# Minibinder mutations against a cyanobacterial DUF4325 protein

The binder covers a largely helical surface of the target, a DUF4325 domain-containing protein from Cyanophyceae. Exposed aromatic and aliphatic side chains run across this surface, with loops and charged residues around them. The binder is a helical miniprotein of 92 residues.

Target sequence: MNVNVLTSSPAKSSDNNSIAIVIQEAIGKSRGLWEHEGQKIYDLMAPAFKSGKKVILSFEGLENITWSFVTKSVGQLYQWFPEEEIEAKLTLADIPPDQVEFIEEVVETKKAYLQDPEQFKKPMSDEELERLRQKNPGNPWLEMAGIFKDDPLFDDMLAYIEEYRRELDAELEEYDRQLDAEAEGK

Starting binder sequence: SRLILEILFFMGVPEEIIDQVSQFLKLLPPEASAEEQIEVAQAVLEAQGYDVDNPGKAVKGDLTEDELEEDPKVQEALDRAQRGAISLPVVN

Co-folded model of the target and the binder:
Amino acid sequence: MNVNVLTSSPAKSSDNNSIAIVIQEAIGKSRGLWEHEGQKIYDLMAPAFKSGKKVILSFEGLENITWSFVTKSVGQLYQWFPEEEIEAKLTLADIPPDQVEFIEEVVETKKAYLQDPEQFKKPMSDEELERLRQKNPGNPWLEMAGIFKDDPLFDDMLAYIEEYRRELDAELEEYDRQLDAEAEGK
Amino acid sequence: SRLILEILFFMGVPEEIIDQVSQFLKLLPPEASAEEQIEVAQAVLEAQGYDVDNPGKAVKGDLTEDELEEDPKVQEALDRAQRGAISLPVVN
């Protein structure tokens, strides 16, 4: 990963040419797990990049981060900004040493996905499933796998939970917009 | 992770809990193994009070996603799945 990584605290003040974003403060919690939390961080960084500013993204105080969070925050920059700009403007600060490799792997995987998305769309084959069954004899989960692969009731259930989740996500987005408007209003 | 959801459907797990498991599985690296995904699913079910060894006899739980993310076993399963993806060769 070619972005600047600092293991210690950077200068604490923003100036006209840079901003500092502390993830824990921005999301209000010590674990960055969900895509929507990563999106909040991306939404803070992107306007700064568009206005020509440098960004210091601080991991100070975080206990956990997930693949999904890092992909949707730092990784998403590579979808919309040239790599050279990201490398020149982004500094990742206060990353625990044992998490640096994880963050690097997430970013490199996102870059690889953007170059060749088709290699990342492979479902598990019947051969892979059978190999797992042979390696794990007597595992009830693996013995039941695939029973419903053409079952219309299962496909109906999948459609239901996708719509259910879509409705929940829409409610969360609307609630977040109302909170942001209240914070800016008046 | 269609495989995991098929198993939960067969077990008679309520659709809302199947959705919760699906959301936690989406946190994992795309190359997470079936075993790692099963461990995360099992941790979520255990937090909801399901007996992972006898899934047809589980008691329906009512924990929210926020409560599930605070569960120590869920946290450990997520951490193991993500460490495993870093430590293992990529499998296509």

All structures and effects described here are computed, and none has been confirmed by experiment. Each variant is built on the baseline, meaning the best design so far, and compared with it.

## 1. Ile38 to Met

Binder Ile38, in helix 3, packs against target Trp141. With Met in its place, the binder will likely bind the target no differently.

Met38 rests on the same tryptophan. A flexible hydrophobic side chain seems to serve here as well as a branched one, and the baseline keeps Ile38.

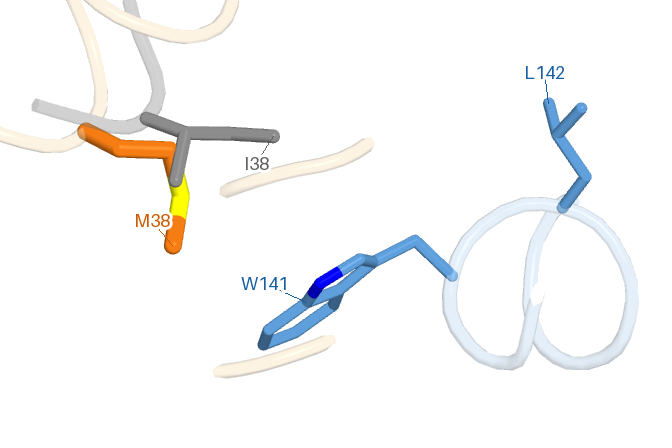
Ile38 to Met beside target Trp141 and Leu142, with the old side chain in gray, the new one in orange and target residues in blue. Dashes in these pictures mark polar contacts in a single prediction; only those that persist from model to model count as bonds in the text.

## 2. Ala34 to Trp

Binder Ala34, also in helix 3, only grazes target Met124 and Leu132. Predicted binding after the mutation to Trp is about unchanged.

The indole packs against target Leu132 and Leu142, and binder Arg83 gains a salt bridge to target Asp98. Meanwhile, helices 1 and 2 lose packing on target Leu129, Tyr164 and Arg165. The gains and losses may cancel. Ala34 stays.

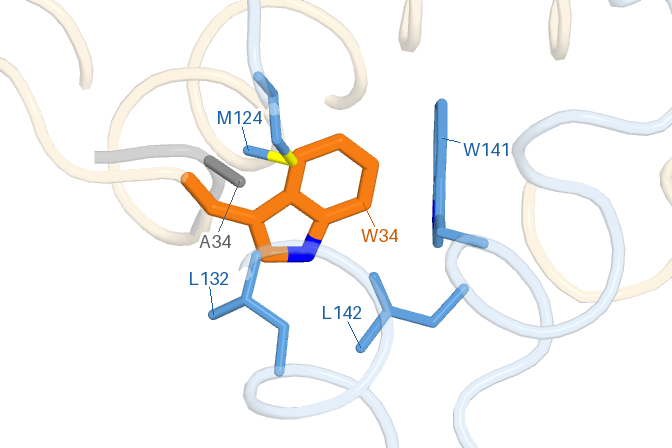
Ala34 to Trp, with target Met124, Leu132, Trp141 and Leu142.

## 3. Gln23 to Leu

Binder Gln23, in helix 2, lies against target Trp34 and Arg165. Versus the baseline, the Leu variant is probably the weaker binder.

The variant cannot be placed reliably on the target, so there are no new contacts to interpret. A polar amide may suit the neighboring arginine better than a hydrocarbon does, but that is conjecture. Gln23 is retained.

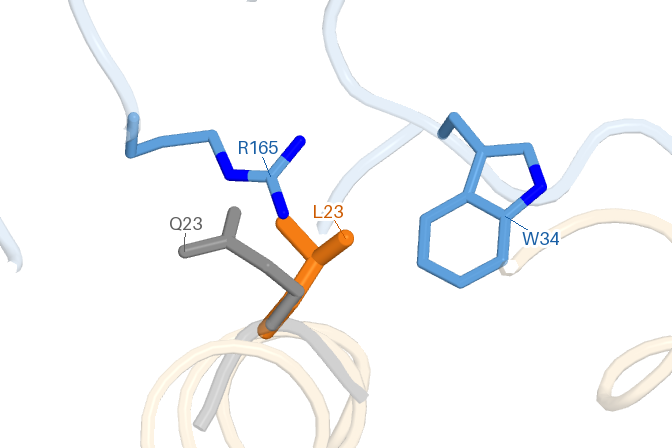
Gln23 to Leu, with target Trp34 and Arg165.

## 4. Phe9 to Tyr

Binder Phe9, in helix 1, sits among target Phe148, Leu153, Phe154 and Met157. The predicted outcome for Tyr is no change in affinity.

Tyr9 keeps these contacts except for Leu153. The shared aromatic ring presumably does the work, and the hydroxyl finds no hydrogen-bond partner on the target. The baseline keeps Phe9.

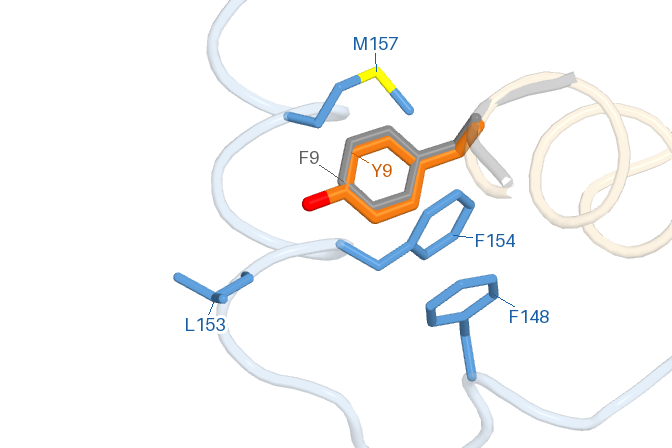
Phe9 to Tyr, with target Phe148, Leu153, Phe154 and Met157.

## 5. Leu5 to Phe

Binder Leu5, in helix 1, packs against target Phe154. Binding after the mutation to Phe is expected to be about the same.

The ring still meets Phe154 and also reaches target Leu158, while binder Arg2 gains a hydrogen bond to the backbone of target Phe148. However, binder Leu3 and Leu8 come away from target Leu129 and Trp141, respectively. The extra bulk appears to redistribute packing along the helix without a net benefit, and the mutation is dropped.

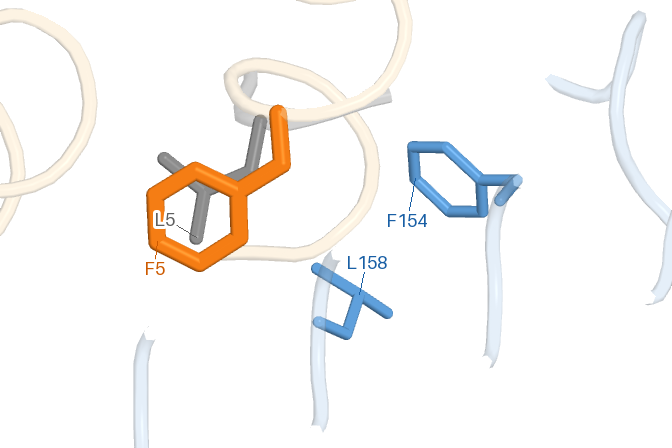
Leu5 to Phe, with target Phe154 and Leu158.

## 6. Phe10 to Ala and Glu70 to Lys

Binder Phe10, in helix 1, contacts target Met144 and Phe148, and binder Glu70, in helix 4, forms a salt bridge with target Arg31. Following both mutations, the binder is predicted to bind about as strongly as before.

Ala10 touches only Phe148, and Lys70 has no consistent partner on the target. Neither the ring nor the salt bridge looks essential in this baseline, although their separate effects are unknown. Neither mutation is carried forward.

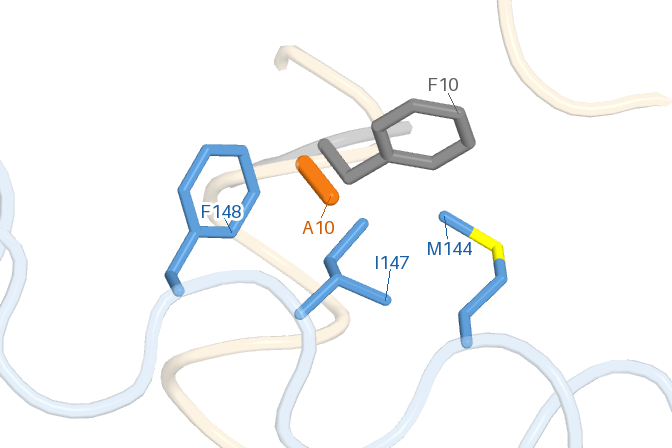
Phe10 to Ala, with target Met144, Ile147 and Phe148.

## 7. Gln42 to Lys

Binder Gln42, in helix 3, lies against target Trp141. Given Lys here, the binder will likely bind the target better.

Lys42 packs on the same tryptophan. Lysine can lay its methylene chain along an indole and bring its positive charge near the ring, which may explain the gain. Binder Ile38 also picks up target Leu142 as binder Leu3 loses target Leu129, but the same exchange occurs in variant 6 without benefit. Lys42 joins the baseline.

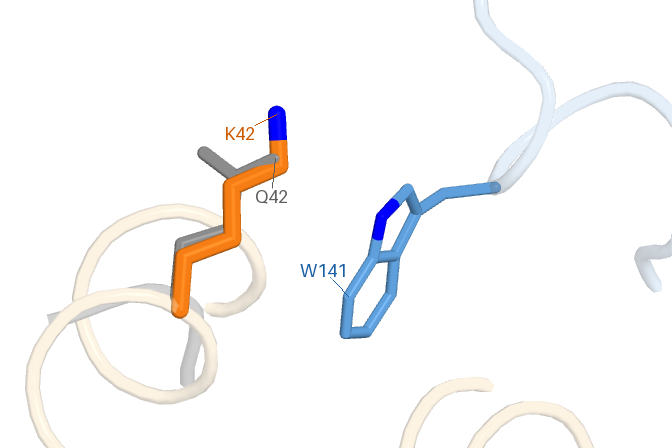
Gln42 to Lys, with target Trp141.

## 8. Gln75 to Ile

Binder Gln75, in helix 5, packs against target Arg31. Modelled binding after the mutation to Ile is greatly improved.

Ile75 has the same partner. Elsewhere, binder Leu3 regains target Leu129, binder Glu65 packs on target Trp34, and binder Glu31 no longer sits close to the like-charged target Glu105. A branched hydrophobic side chain may fit the aliphatic stem of the arginine better than an amide does, though the contacts alone do not account for so large an effect. Ile75 is carried forward.

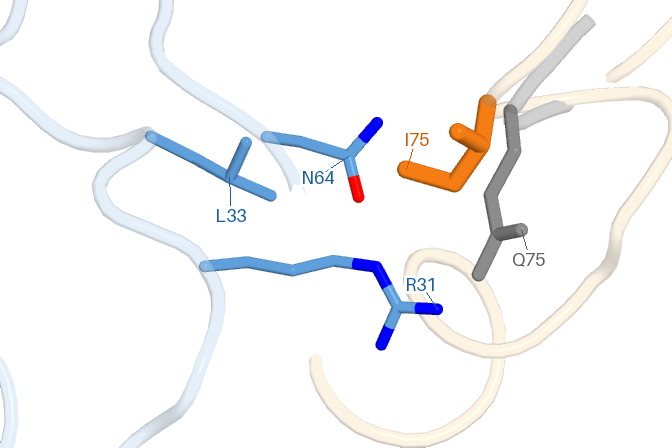
Gln75 to Ile, with target Arg31, Leu33 and Asn64.

## 9. Leu5 to Arg and Ala34 to Leu

Binder Leu5 rests on target Phe154, while binder Ala34 makes only slight contact with target Met124 and Leu132. Versus the baseline, the variant with Arg5 and Leu34 is probably the stronger binder.

Leu34 packs against target Met124, Leu132 and Leu142, whereas Arg5 merely brushes target Phe154, Leu158 and Ile161. Binder Arg2 gains packing on target Leu158 and a hydrogen bond to the backbone of target Phe148, while binder Phe9 and Glu15 lose some packing.

Leucine may fit this hydrophobic patch better than either the small alanine or the bulky tryptophan of variant 2. Neither mutation is tested alone, however, so the gain belongs to the pair. Both enter the baseline.

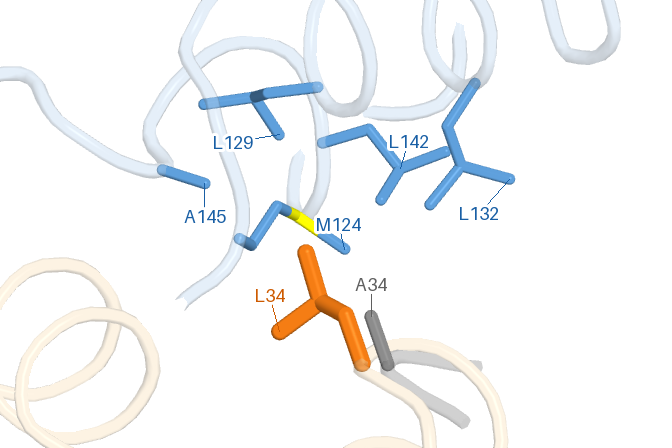
Ala34 to Leu, with target Met124, Leu129, Leu132, Leu142 and Ala145.

## 10. Phe24 to Ala

Binder Phe24, in helix 2, packs against target Trp34. The predicted outcome for Ala is a large loss of affinity.

Ala24 makes no lasting contact with the target. The binder also loses the packing of Gln23 on target Trp34 and of Ile75 on target Leu33, along with the salt bridge from Glu70 to target Arg31. A new hydrogen bond from binder Glu65 to target His36 does not compensate. The phenyl ring probably helps seat the binder against this whole target loop, and Phe24 stays.

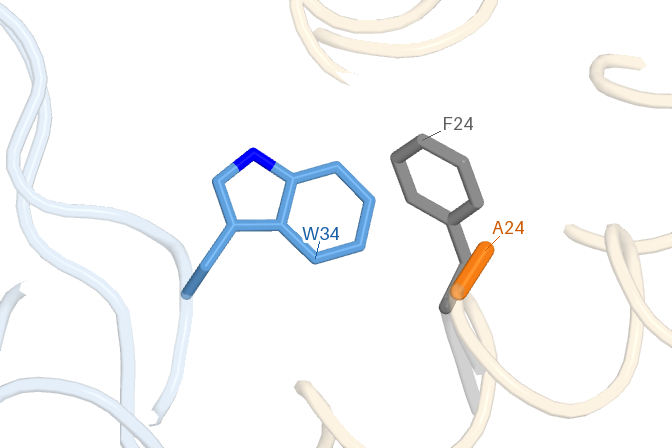
Phe24 to Ala, with target Trp34.

## 11. Met11 to Phe

Binder Met11, in helix 1, contacts target Trp141 and Met144. Binding after the mutation to Phe is computed to be about the same.

Phe11 trades these partners for target Pro140, and the backbone of binder Val52 gains a hydrogen bond to target Trp141. This looks like an even exchange, and the baseline keeps Met11.

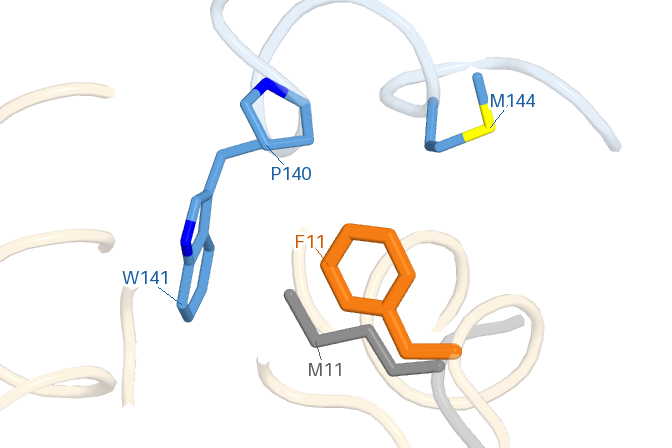
Met11 to Phe, with target Pro140, Trp141 and Met144.

## 12. Glu31 to Phe

Binder Glu31, in the loop between helices 2 and 3, is just within reach of target Thr109 and Phe120. Following the mutation to Phe, the binder is expected to bind about as strongly as before.

The ring packs against target Trp67, Thr109, Tyr113 and Phe120, and binder Ile86 also reaches Trp67. The contacts do not explain why this added packing brings no predicted gain. The mutation is not kept.

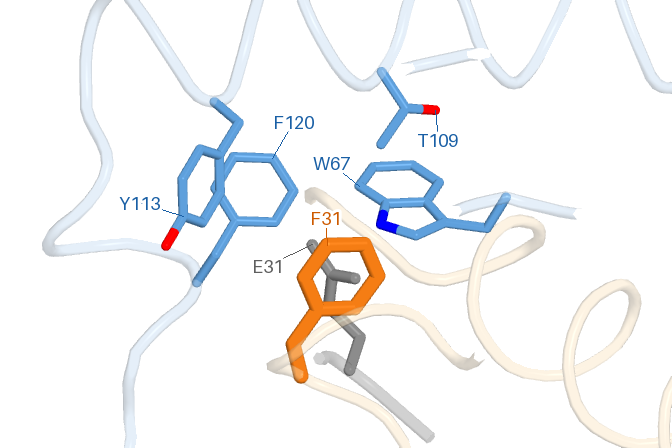
Glu31 to Phe, with target Trp67, Thr109, Tyr113 and Phe120.

## 13. Glu31 to Ser

The same binder glutamate, loosely touching target Thr109 and Phe120, now becomes Ser. With this mutation, the binder will likely bind the target no differently.

Ser31 has no stable target contact, while binder Val90 reaches target Phe120. Acidic, aromatic and small polar side chains all fare alike, suggesting that this position contributes little. Glu31 remains.

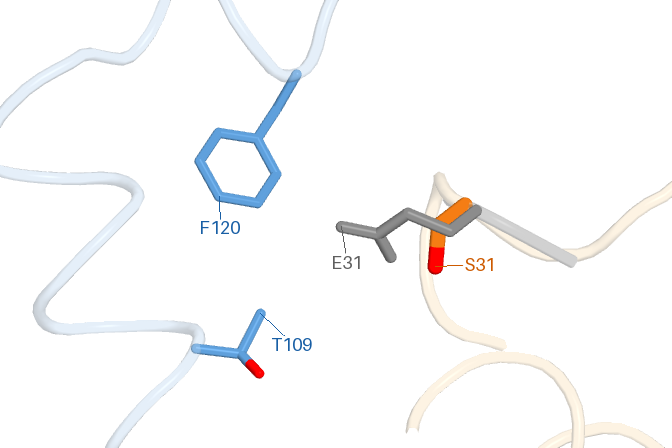
Glu31 to Ser, with target Thr109 and Phe120.

## 14. Glu65 to Asp

In the current baseline, binder Glu65 in helix 4 only skims target Trp34 and Arg165. Predicted binding after the mutation to Asp is essentially unchanged.

Asp65 packs against target Trp34 and makes no salt bridge with Arg165. The length of the acid seems to matter little at this lightly engaged position, and Glu65 is retained.

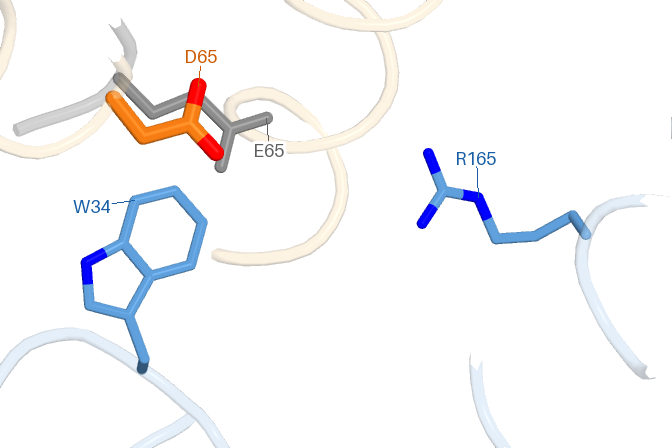
Glu65 to Asp, with target Trp34 and Arg165.

## 15. Leu27 to His

Binder Leu27, in helix 2, packs against target Leu33, Trp34 and Thr66, and its backbone forms a hydrogen bond with that of target Ser68. Versus the baseline, the His variant is probably the weaker binder.

His27 keeps the same packing partners and forms a hydrogen bond to the backbone of target Leu33, but the backbone bond to Ser68 is lost. That loss, together with the cost of burying a polar ring, may outweigh the new bond and a salt bridge regained between binder Glu65 and target Arg165. Leu27 stays.

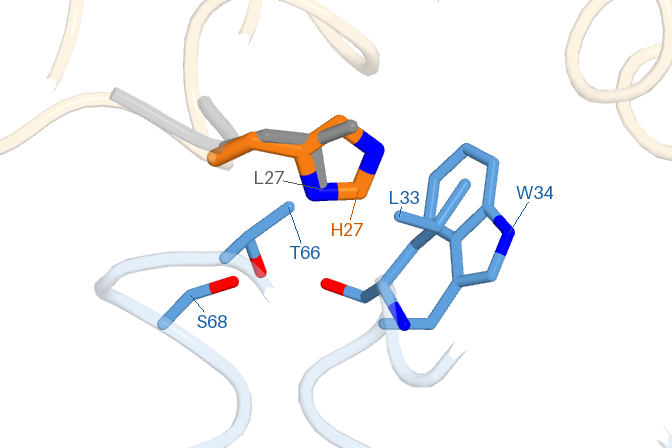
Leu27 to His, with target Leu33, Trp34, Thr66 and Ser68.

## The resulting design

The best design is variant 9, which carries Leu5 to Arg, Ala34 to Leu, Gln42 to Lys and Gln75 to Ile. It is predicted to bind far better than the starting design, and its interface is modelled with confidence.

Final binder sequence: SRLIREILFFMGVPEEIIDQVSQFLKLLPPEASLEEQIEVAKAVLEAQGYDVDNPGKAVKGDLTEDELEEDPKVIEALDRAQRGAISLPVVN

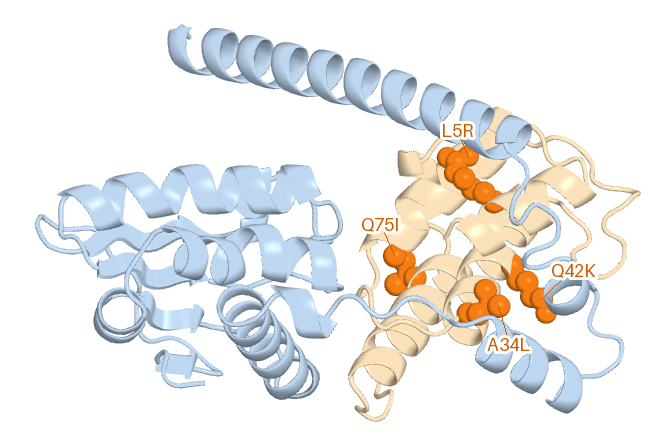
The whole final complex, with the target in pale blue, the binder in pale orange and side chains that differ from the start as orange spheres.

## What the predictions favor for this target

The predictions are most sensitive around the target loop bearing Arg31, Leu33 and Trp34. Here they favor an aromatic ring at binder position 24, leucine at 27 with its backbone bond to target Ser68, glutamine at 23 and a branched hydrophobic residue at 75. They argue against alanine at 24, histidine at 27 and leucine at 23.

Target Trp141 is a second focus, surrounded by hydrophobic residues from binder helices 1 and 3, and lysine is preferred to glutamine at binder position 42 beside it. Leucine at binder position 34 is favored in combination with arginine at 5. Helix 1 also covers target Phe148, Phe154 and Met157, where either Phe or Tyr serves at binder position 9.

Binder positions 11, 31, 38 and 65 tolerate the substitutions tried. Bulk alone is not rewarded, since new aromatic rings at binder positions 5, 11, 31 and 34 all leave predicted binding about where it was.